Fitting a nanobody to the helical face of a Bradyrhizobium carrier domain

A protein surface that mixes oily and polar groups poses a chemical problem: a binder must cover the hydrocarbon without stranding charges or hydrogen-bonding groups away from water. Here that surface belonged to a carrier domain-containing protein from Bradyrhizobium, where leucines, a methionine and a phenylalanine lay among polar and charged residues, mostly on helices. Every structure and binding outcome below was computed, and none was measured.

The target sequence: MPPNTGQTLALVYGCLDEINDLRPPEEAIEKRPDVLLVGEGGSLDSLALTMLILNLERQASKMSGKEISLLDGRELEDNLARFATPAALAELVDEAVGA

The starting nanobody: QVQLVESGGGLAKPGGSLRLSCVATGTTFRLILPGWYRQAPGKDRELVAEIDIIGLTNYADSVKGRFTISRDDAKNAVYLQMSDLKSEDTAVYYCNIIFARKTPDTIEVYDYWGQGTRVTVSS

The two are predicted to dock like this:
């Protein structure tokens, strides 16, 4: 099992940068492993979350050479946990790439 | 080209149920944010329900606990189960779907509306 290094988290932060480029600076998502992205108090609306997920899938697919899906077969409760923070997302990407 | 085919509307009695369906044809694009809106005569179109790509739902206060939105991505479909119908639910219901297509370089996004299906709730 490959380690969850700064490389995957940096990929997530790169995708957040693309979102932040479309936002006023005062609404920018802080690039921290524990910032809340979804759920109560989360900083992403549905469209922004969707774009984040699709861009992560695109970038992870390029990096791994495989078609990566981050949404396959999950229930809502599991999705909230797995998409809640950049750290959780990085773990999810590592699992999808490693599978 | 992409078409949204709505069905399931019609006449219901108060307390009754209807199930609306919206199926996208002519595309292999992924459903991003399917939702249902409604417009009663003389009123503005309002959001009824939407469900995002991870399954988070948003409902109008007036329908919470009575309506349930769901999606079937394999069929490119979205559904609205309407229960405990009231006369104030009478409206034309419109399906709205945002689609996306991934390419190696970008994400393309498209916004489509159905032509509407009438729901009438009366004694």

Residues are numbered sequentially along each chain, without an antibody numbering scheme. In the starting model, the binder's CDR1 loop met target Ser46, Thr50 and Glu57. CDR2 reached Ser46 and a largely nonpolar patch including Leu49, Leu71, Leu80 and Phe83, while CDR3 lay along Met51, Leu54, Glu57 and Arg58. Each variant was made from, and compared with, the best design so far, called the template.

1. I54F, K102L and P104I versus the template: weaker predicted binding. Binder Ile54 in CDR2 had rested against target Leu49, Asn79 and Phe83. In CDR3, Lys102 had formed a salt bridge with target Glu57, and the Pro104 backbone had hydrogen-bonded to target Arg58. The variant could not be placed reliably, so its contacts were unknown and no single edit could be blamed.

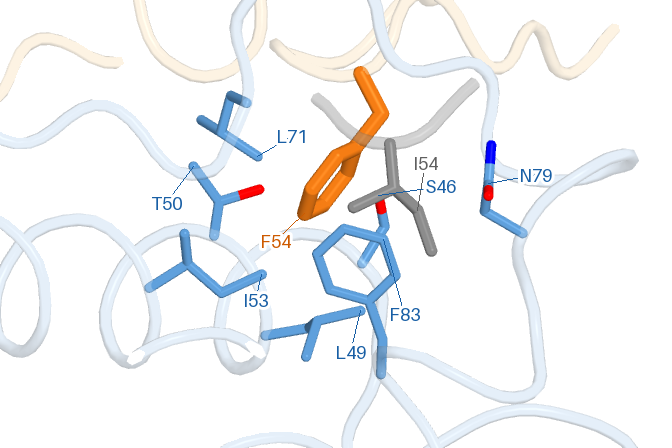
I54F near target Leu49, Asn79 and Phe83, with the old side chain gray, the new one orange and target residues blue. Only one of the repeated predictions is pictured each time, with dashes for its possible hydrogen bonds; the discussion ignores those that don't recur across predictions.

2. Where D52P, P104A and D105Y were made, predicted affinity was roughly preserved. Binder Pro52 still touched target Ser46 but lacked aspartate's hydrogen bond, while the Ile54 backbone gained one to that serine. The backbone bond to target Arg58 passed from binder position 104 to Tyr105. These exchanges may have offset one another.

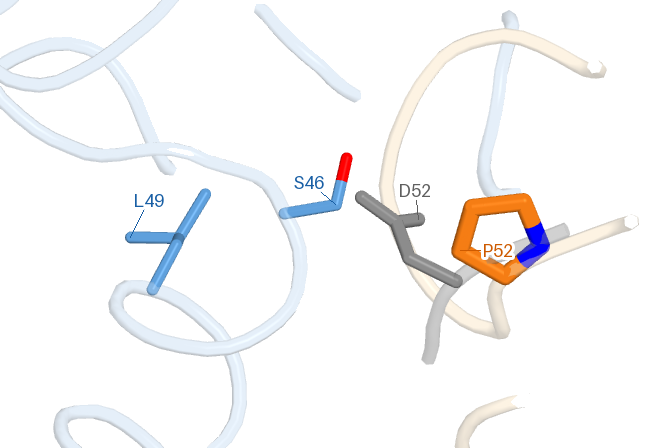
D52P beside target Ser46 and Leu49.

3. L56H and I107F were likely detrimental to binding, according to the model. Binder Leu56 had covered target Leu80, and Ile107 had lain against target Met51 and Leu54. No dependable complex emerged. A polar histidine or a bulky phenylalanine might have fitted these aliphatic contacts poorly.

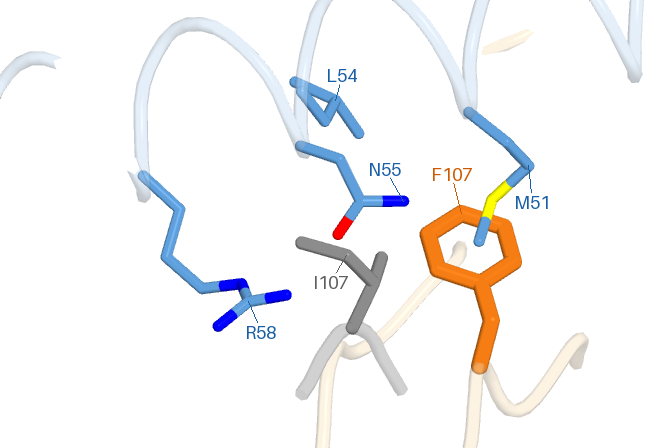
I107F near target Met51, Leu54, Asn55 and Arg58, with the variant overlaid on the template's pose.

4. Once K102G was introduced, the modelled interaction persisted about unaltered. Glycine gave up the lysine's salt bridge to target Glu57 and its contact with target Leu54, and several other contacts faded too. The salt bridge was apparently dispensable, perhaps because exposed charges are already well stabilized by water.

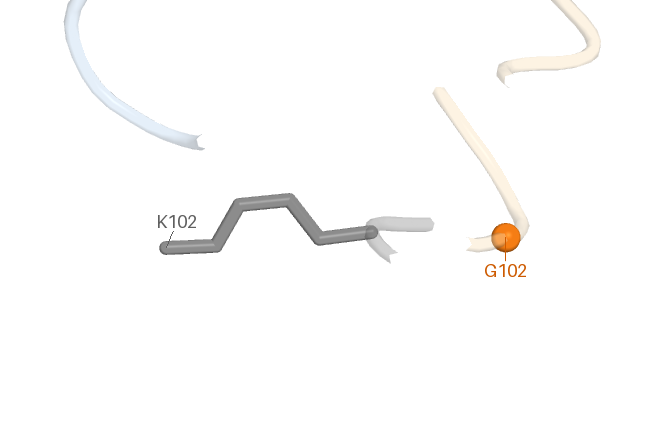
K102G, with the old binder overlaid on the new pose and no target residue close enough to draw.

5. G55A was predicted to leave the binder about equally potent. The added methyl group in CDR2 settled against target Leu76, which glycine had only grazed, and binder Ile107 reached target Asn55. The extra contact brought no evident advantage, and the template was retained.

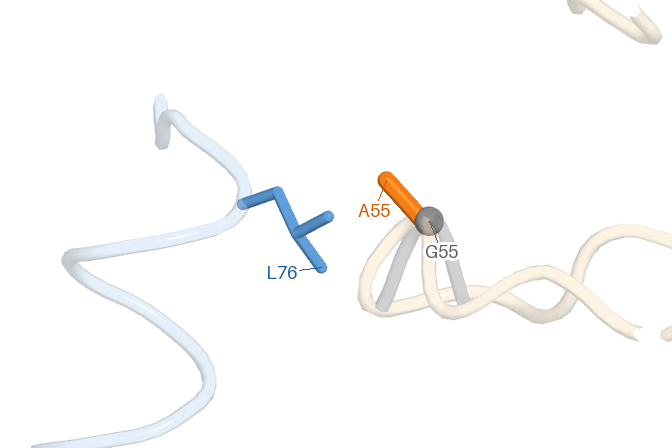
G55A beside target Leu76.

6. R30Y and D52N versus the template: about equivalent in predicted binding. Binder Tyr30 traded arginine's salt bridge with target Glu57 for contact with target Leu54. Binder Asn52 kept the hydrogen bond to target Ser46, showing that this modelled bond needed no negative charge.

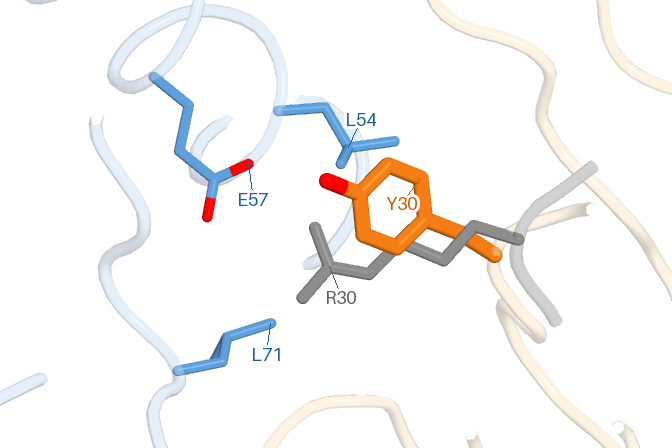
R30Y among target Leu54, Glu57 and Leu71.

7. With T57K and Y110F, computed affinity held about level. Neither binder position had lasting contact with the target before or after. Elsewhere, binder Glu50 replaced Asp52 as the hydrogen-bond partner of target Ser46, and binder Leu33 reached target Leu47.

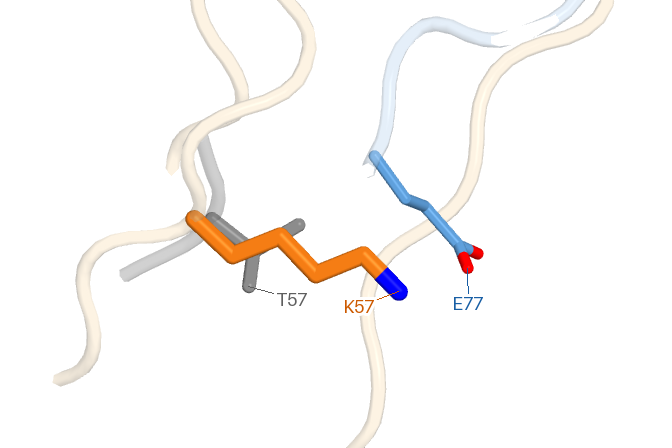
T57K shown with target Glu77.

8. I53V and L56T were likely neutral for binding, by prediction. Binder Val53 kept isoleucine's contacts with target Thr50 and Leu71, whereas the shorter, more polar Thr56 only brushed target Leu80. Full coverage of that leucine seemed unnecessary.

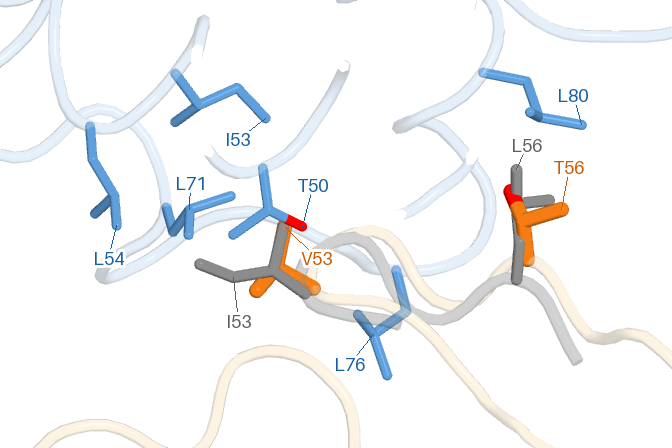
I53V and L56T near target Thr50, Leu71, Leu76 and Leu80.

9. Once D52N and I107V were introduced, the predicted interaction strengthened. Binder Asn52 preserved the bond to target Ser46, and Val107 added target Asn55 to the existing contacts with Met51 and Leu54. Valine may have let CDR3 sit more snugly. D52N had appeared in variant 6 without a gain, but with a different partner, so the credit remained shared. This variant became the template.

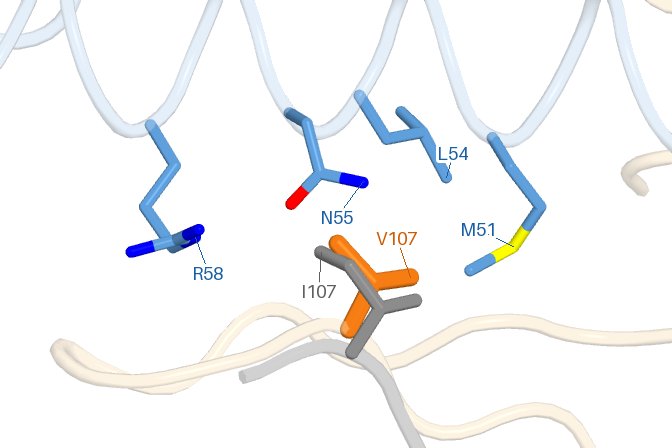
I107V beside target Met51, Leu54, Asn55 and Arg58.

10. E50Y and I54P were predicted to render the binder far less potent. Binder Glu50 had lightly touched target Ser46, while Ile54 had nestled among target Val38, Leu49 and Phe83. The model found no convincing placement. Proline shortens the side chain's reach and constrains the backbone, but the large tyrosine could also have interfered.

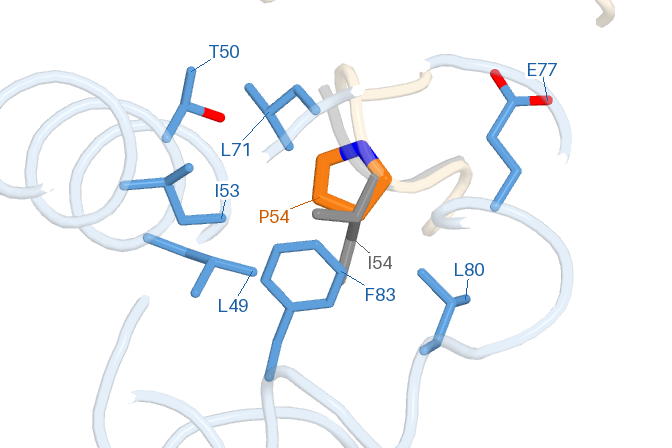
I54P near target Leu49, Leu71, Leu80 and Phe83.

11. I32V versus the template: stronger predicted binding. This CDR1 residue lay against target Thr50 both before and after losing a carbon, so the contacts did not explain the gain. A smaller branched side chain may simply have fitted more comfortably. Val32 joined the template.

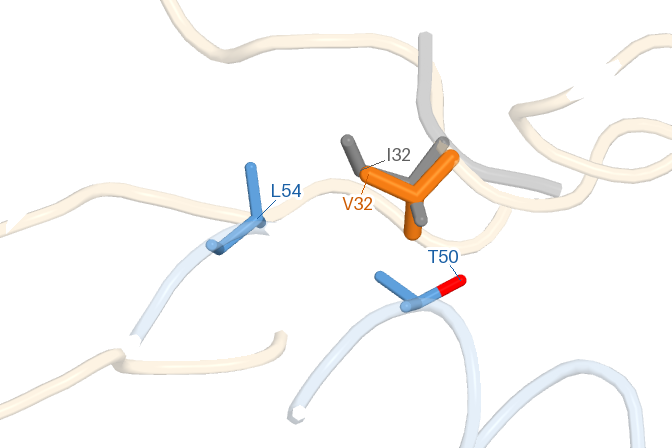
I32V beside target Thr50 and Leu54.

12. Where R30K and I54K were made, predicted affinity fell sharply. Binder Arg30 had paired with target Glu57, and Ile54 had occupied the patch around target Leu49 and Phe83 while its backbone bonded to target Asn79. No trustworthy arrangement remained. Since variant 6 had tolerated losing Arg30, a charged lysine in the oily patch was the likelier cause.

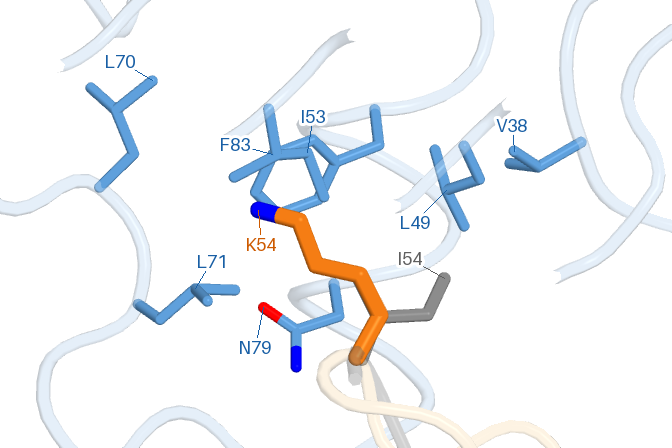
I54K near target Val38, Leu49, Asn79 and Phe83, with the variant overlaid on the template's pose.

13. A100I was likely detrimental to binding in the model. Alanine had only skimmed target Leu54, whereas isoleucine pressed against target Thr50 and Met51. However, binder Pro104 lost its bond to target Arg58, and Lys102 left target Leu54 and Glu57 for Glu18, coming close to the like-charged Arg58. The added bulk appeared to displace CDR3.

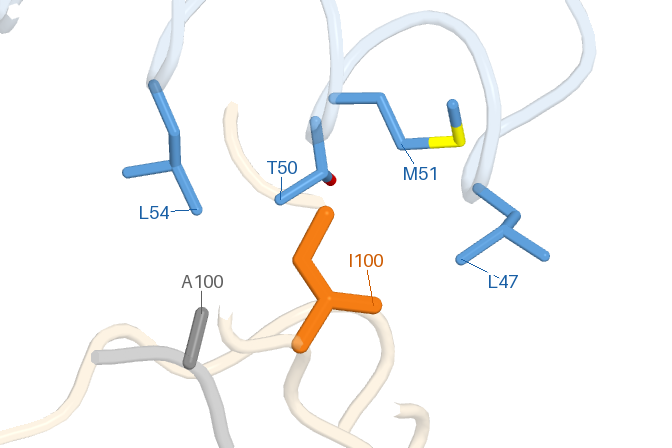
A100I among target Leu47, Thr50, Met51 and Leu54.

14. Once L56W was introduced, the modelled interaction weakened greatly. Leucine had touched target Leu76 and Leu80, but tryptophan lay against target Val38 and Gly39 instead. Binder Leu33 also lost target Ser46, and Lys102 lost target Leu54. The large ring probably did not fit leucine's space and disturbed the wider interface.

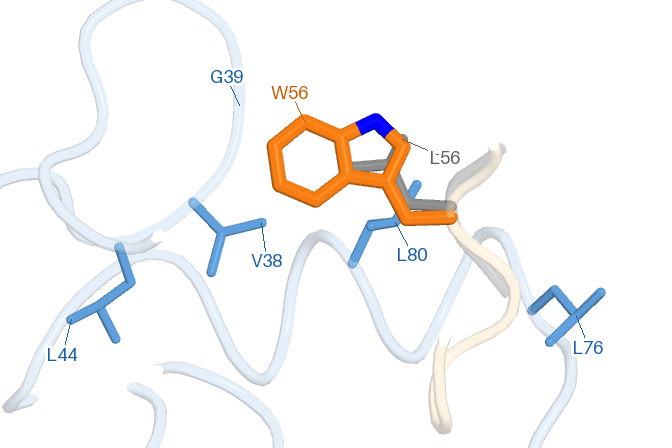
L56W near target Val38, Gly39, Leu76 and Leu80.

15. P104E was expected to leave the binder about equally potent. The binder backbone kept its hydrogen bond to target Arg58 but lost one to target Lys62. Despite these positive neighbors, the glutamate formed no salt bridge, and it was not carried forward.

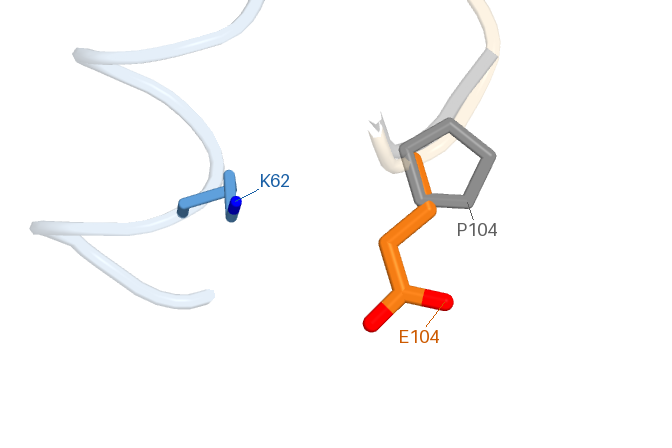
P104E beside target Lys62.

16. K102T and V109L versus the template: stronger in predicted binding. Binder Thr102 abandoned target Leu54 and Glu57 to rest against Arg58, while the longer Leu109 stayed on target Met51. Binder Ile53 also gained contact with target Leu49 and Ile53. The gain may have reflected closer nonpolar packing, though neither edit was tested alone. Both entered the template.

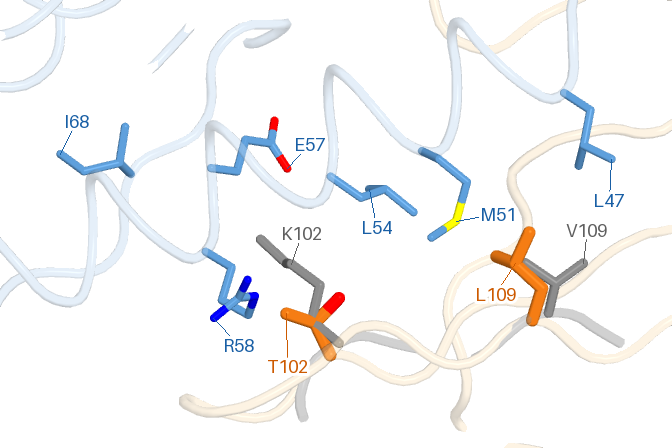
K102T and V109L near target Met51, Leu54, Glu57 and Arg58.

17. Where T57K, P104F and T106S were made, predicted affinity climbed. Binder Phe104 retained the backbone bond to target Arg58 and lay against target Lys62, whose hydrocarbon stem can suit an aromatic ring. Binder Lys57 stayed clear of the target, Ser106 remained marginal at Arg58, and Leu56 lost target Leu80. The phenylalanine was a plausible but unproven source of the gain, and all three edits were kept.

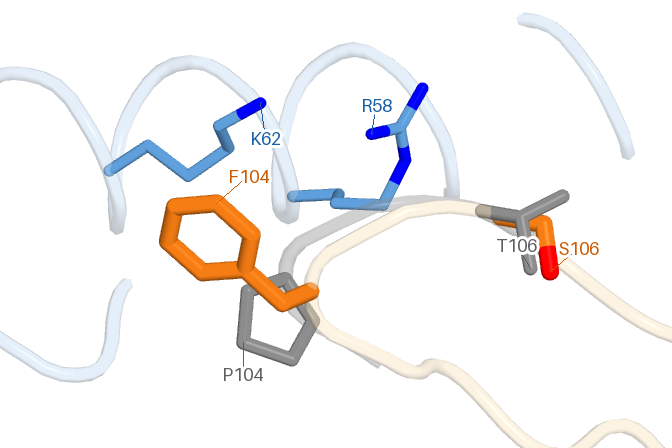
P104F and T106S beside target Arg58 and Lys62.

18. V32I and I54Y were predicted to be strongly detrimental to binding. Binder Ile32 still met target Thr50 but reversed an earlier favorable edit. Binder Tyr54 kept target Leu49 and Phe83 yet lost both the contact and the backbone bond with Asn79, and binder Glu50 lost its bond to target Ser46. The reversal and the bulky ring may both have contributed.

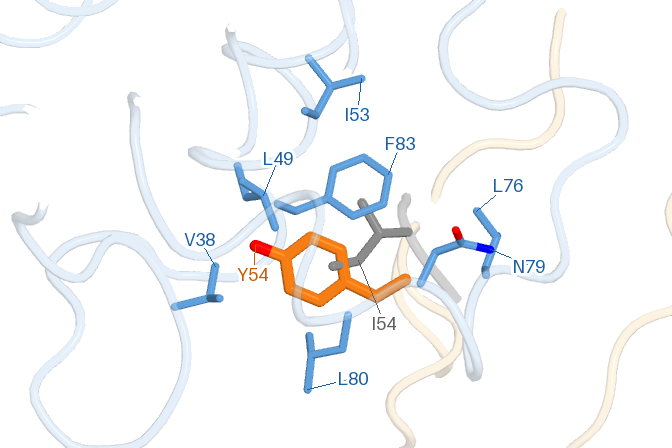
I54Y among target Val38, Leu49, Asn79 and Phe83.

19. Once I98E, D105Y and S106D were introduced, the computed interaction weakened greatly. The local CDR3 contacts hardly changed: Glu98 remained at the fringe of target Leu47, Asp106 at the fringe of target Arg58, and Tyr105 kept the backbone bond to that arginine. Farther away, binder Ile54 lost its bond to target Asn79, and Asn52 replaced Glu50 at target Ser46. Since variant 2 had tolerated D105Y, the new acids were suspects, particularly one in place of a nonpolar isoleucine.

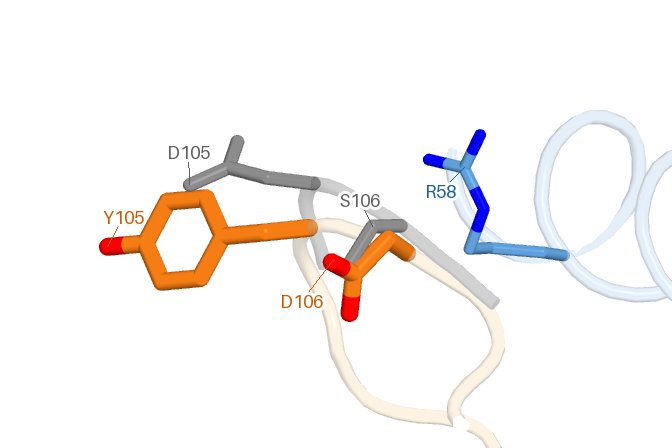
D105Y and S106D beside target Arg58.

The best design was variant 17, carrying I32V, D52N, T57K, K102T, P104F, T106S, I107V and V109L. It was predicted to bind far better than the starting nanobody, with a confidently modelled interface.

Its sequence: QVQLVESGGGLAKPGGSLRLSCVATGTTFRLVLPGWYRQAPGKDRELVAEINIIGLKNYADSVKGRFTISRDDAKNAVYLQMSDLKSEDTAVYYCNIIFARTTFDSVELYDYWGQGTRVTVSS

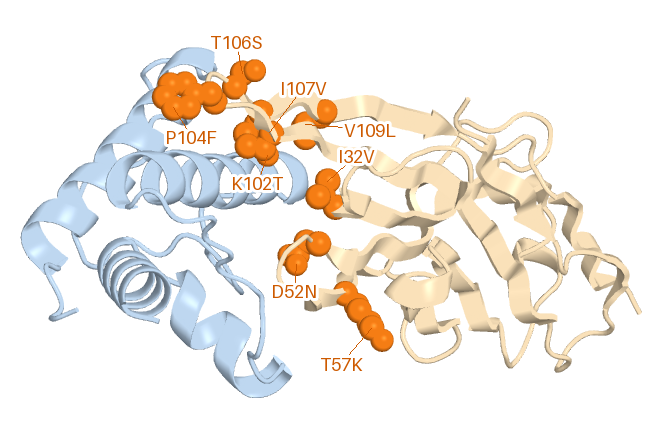
The final complex, with the target pale blue, the binder pale orange and side chains that differ from the start as orange spheres.

Overall, the predictions favored modestly sized aliphatic side chains at the center of this interface. Binder Ile53 and Ile54 covered the patch around target Leu49, Leu71 and Phe83, with a backbone bond to Asn79. Binder Val32 suited target Thr50, while Val107 and Leu109 covered target Met51 and its surroundings. On the polar side, the favored design offered target Ser46 a hydrogen-bond partner, Glu50 in the final model, and met target Arg58 with Thr102 and the backbone at 104 and 105. Binder Phe104 lay against target Lys62. Salt bridges to target Glu57 appeared individually expendable, although binder Arg30 kept one.

The predictions disfavored extra bulk at binder positions 56 and 100, and every variant that replaced Ile54 with a ring or a charge, though those always carried other edits. Adding acids at binder positions 98 and 106 was also suspect.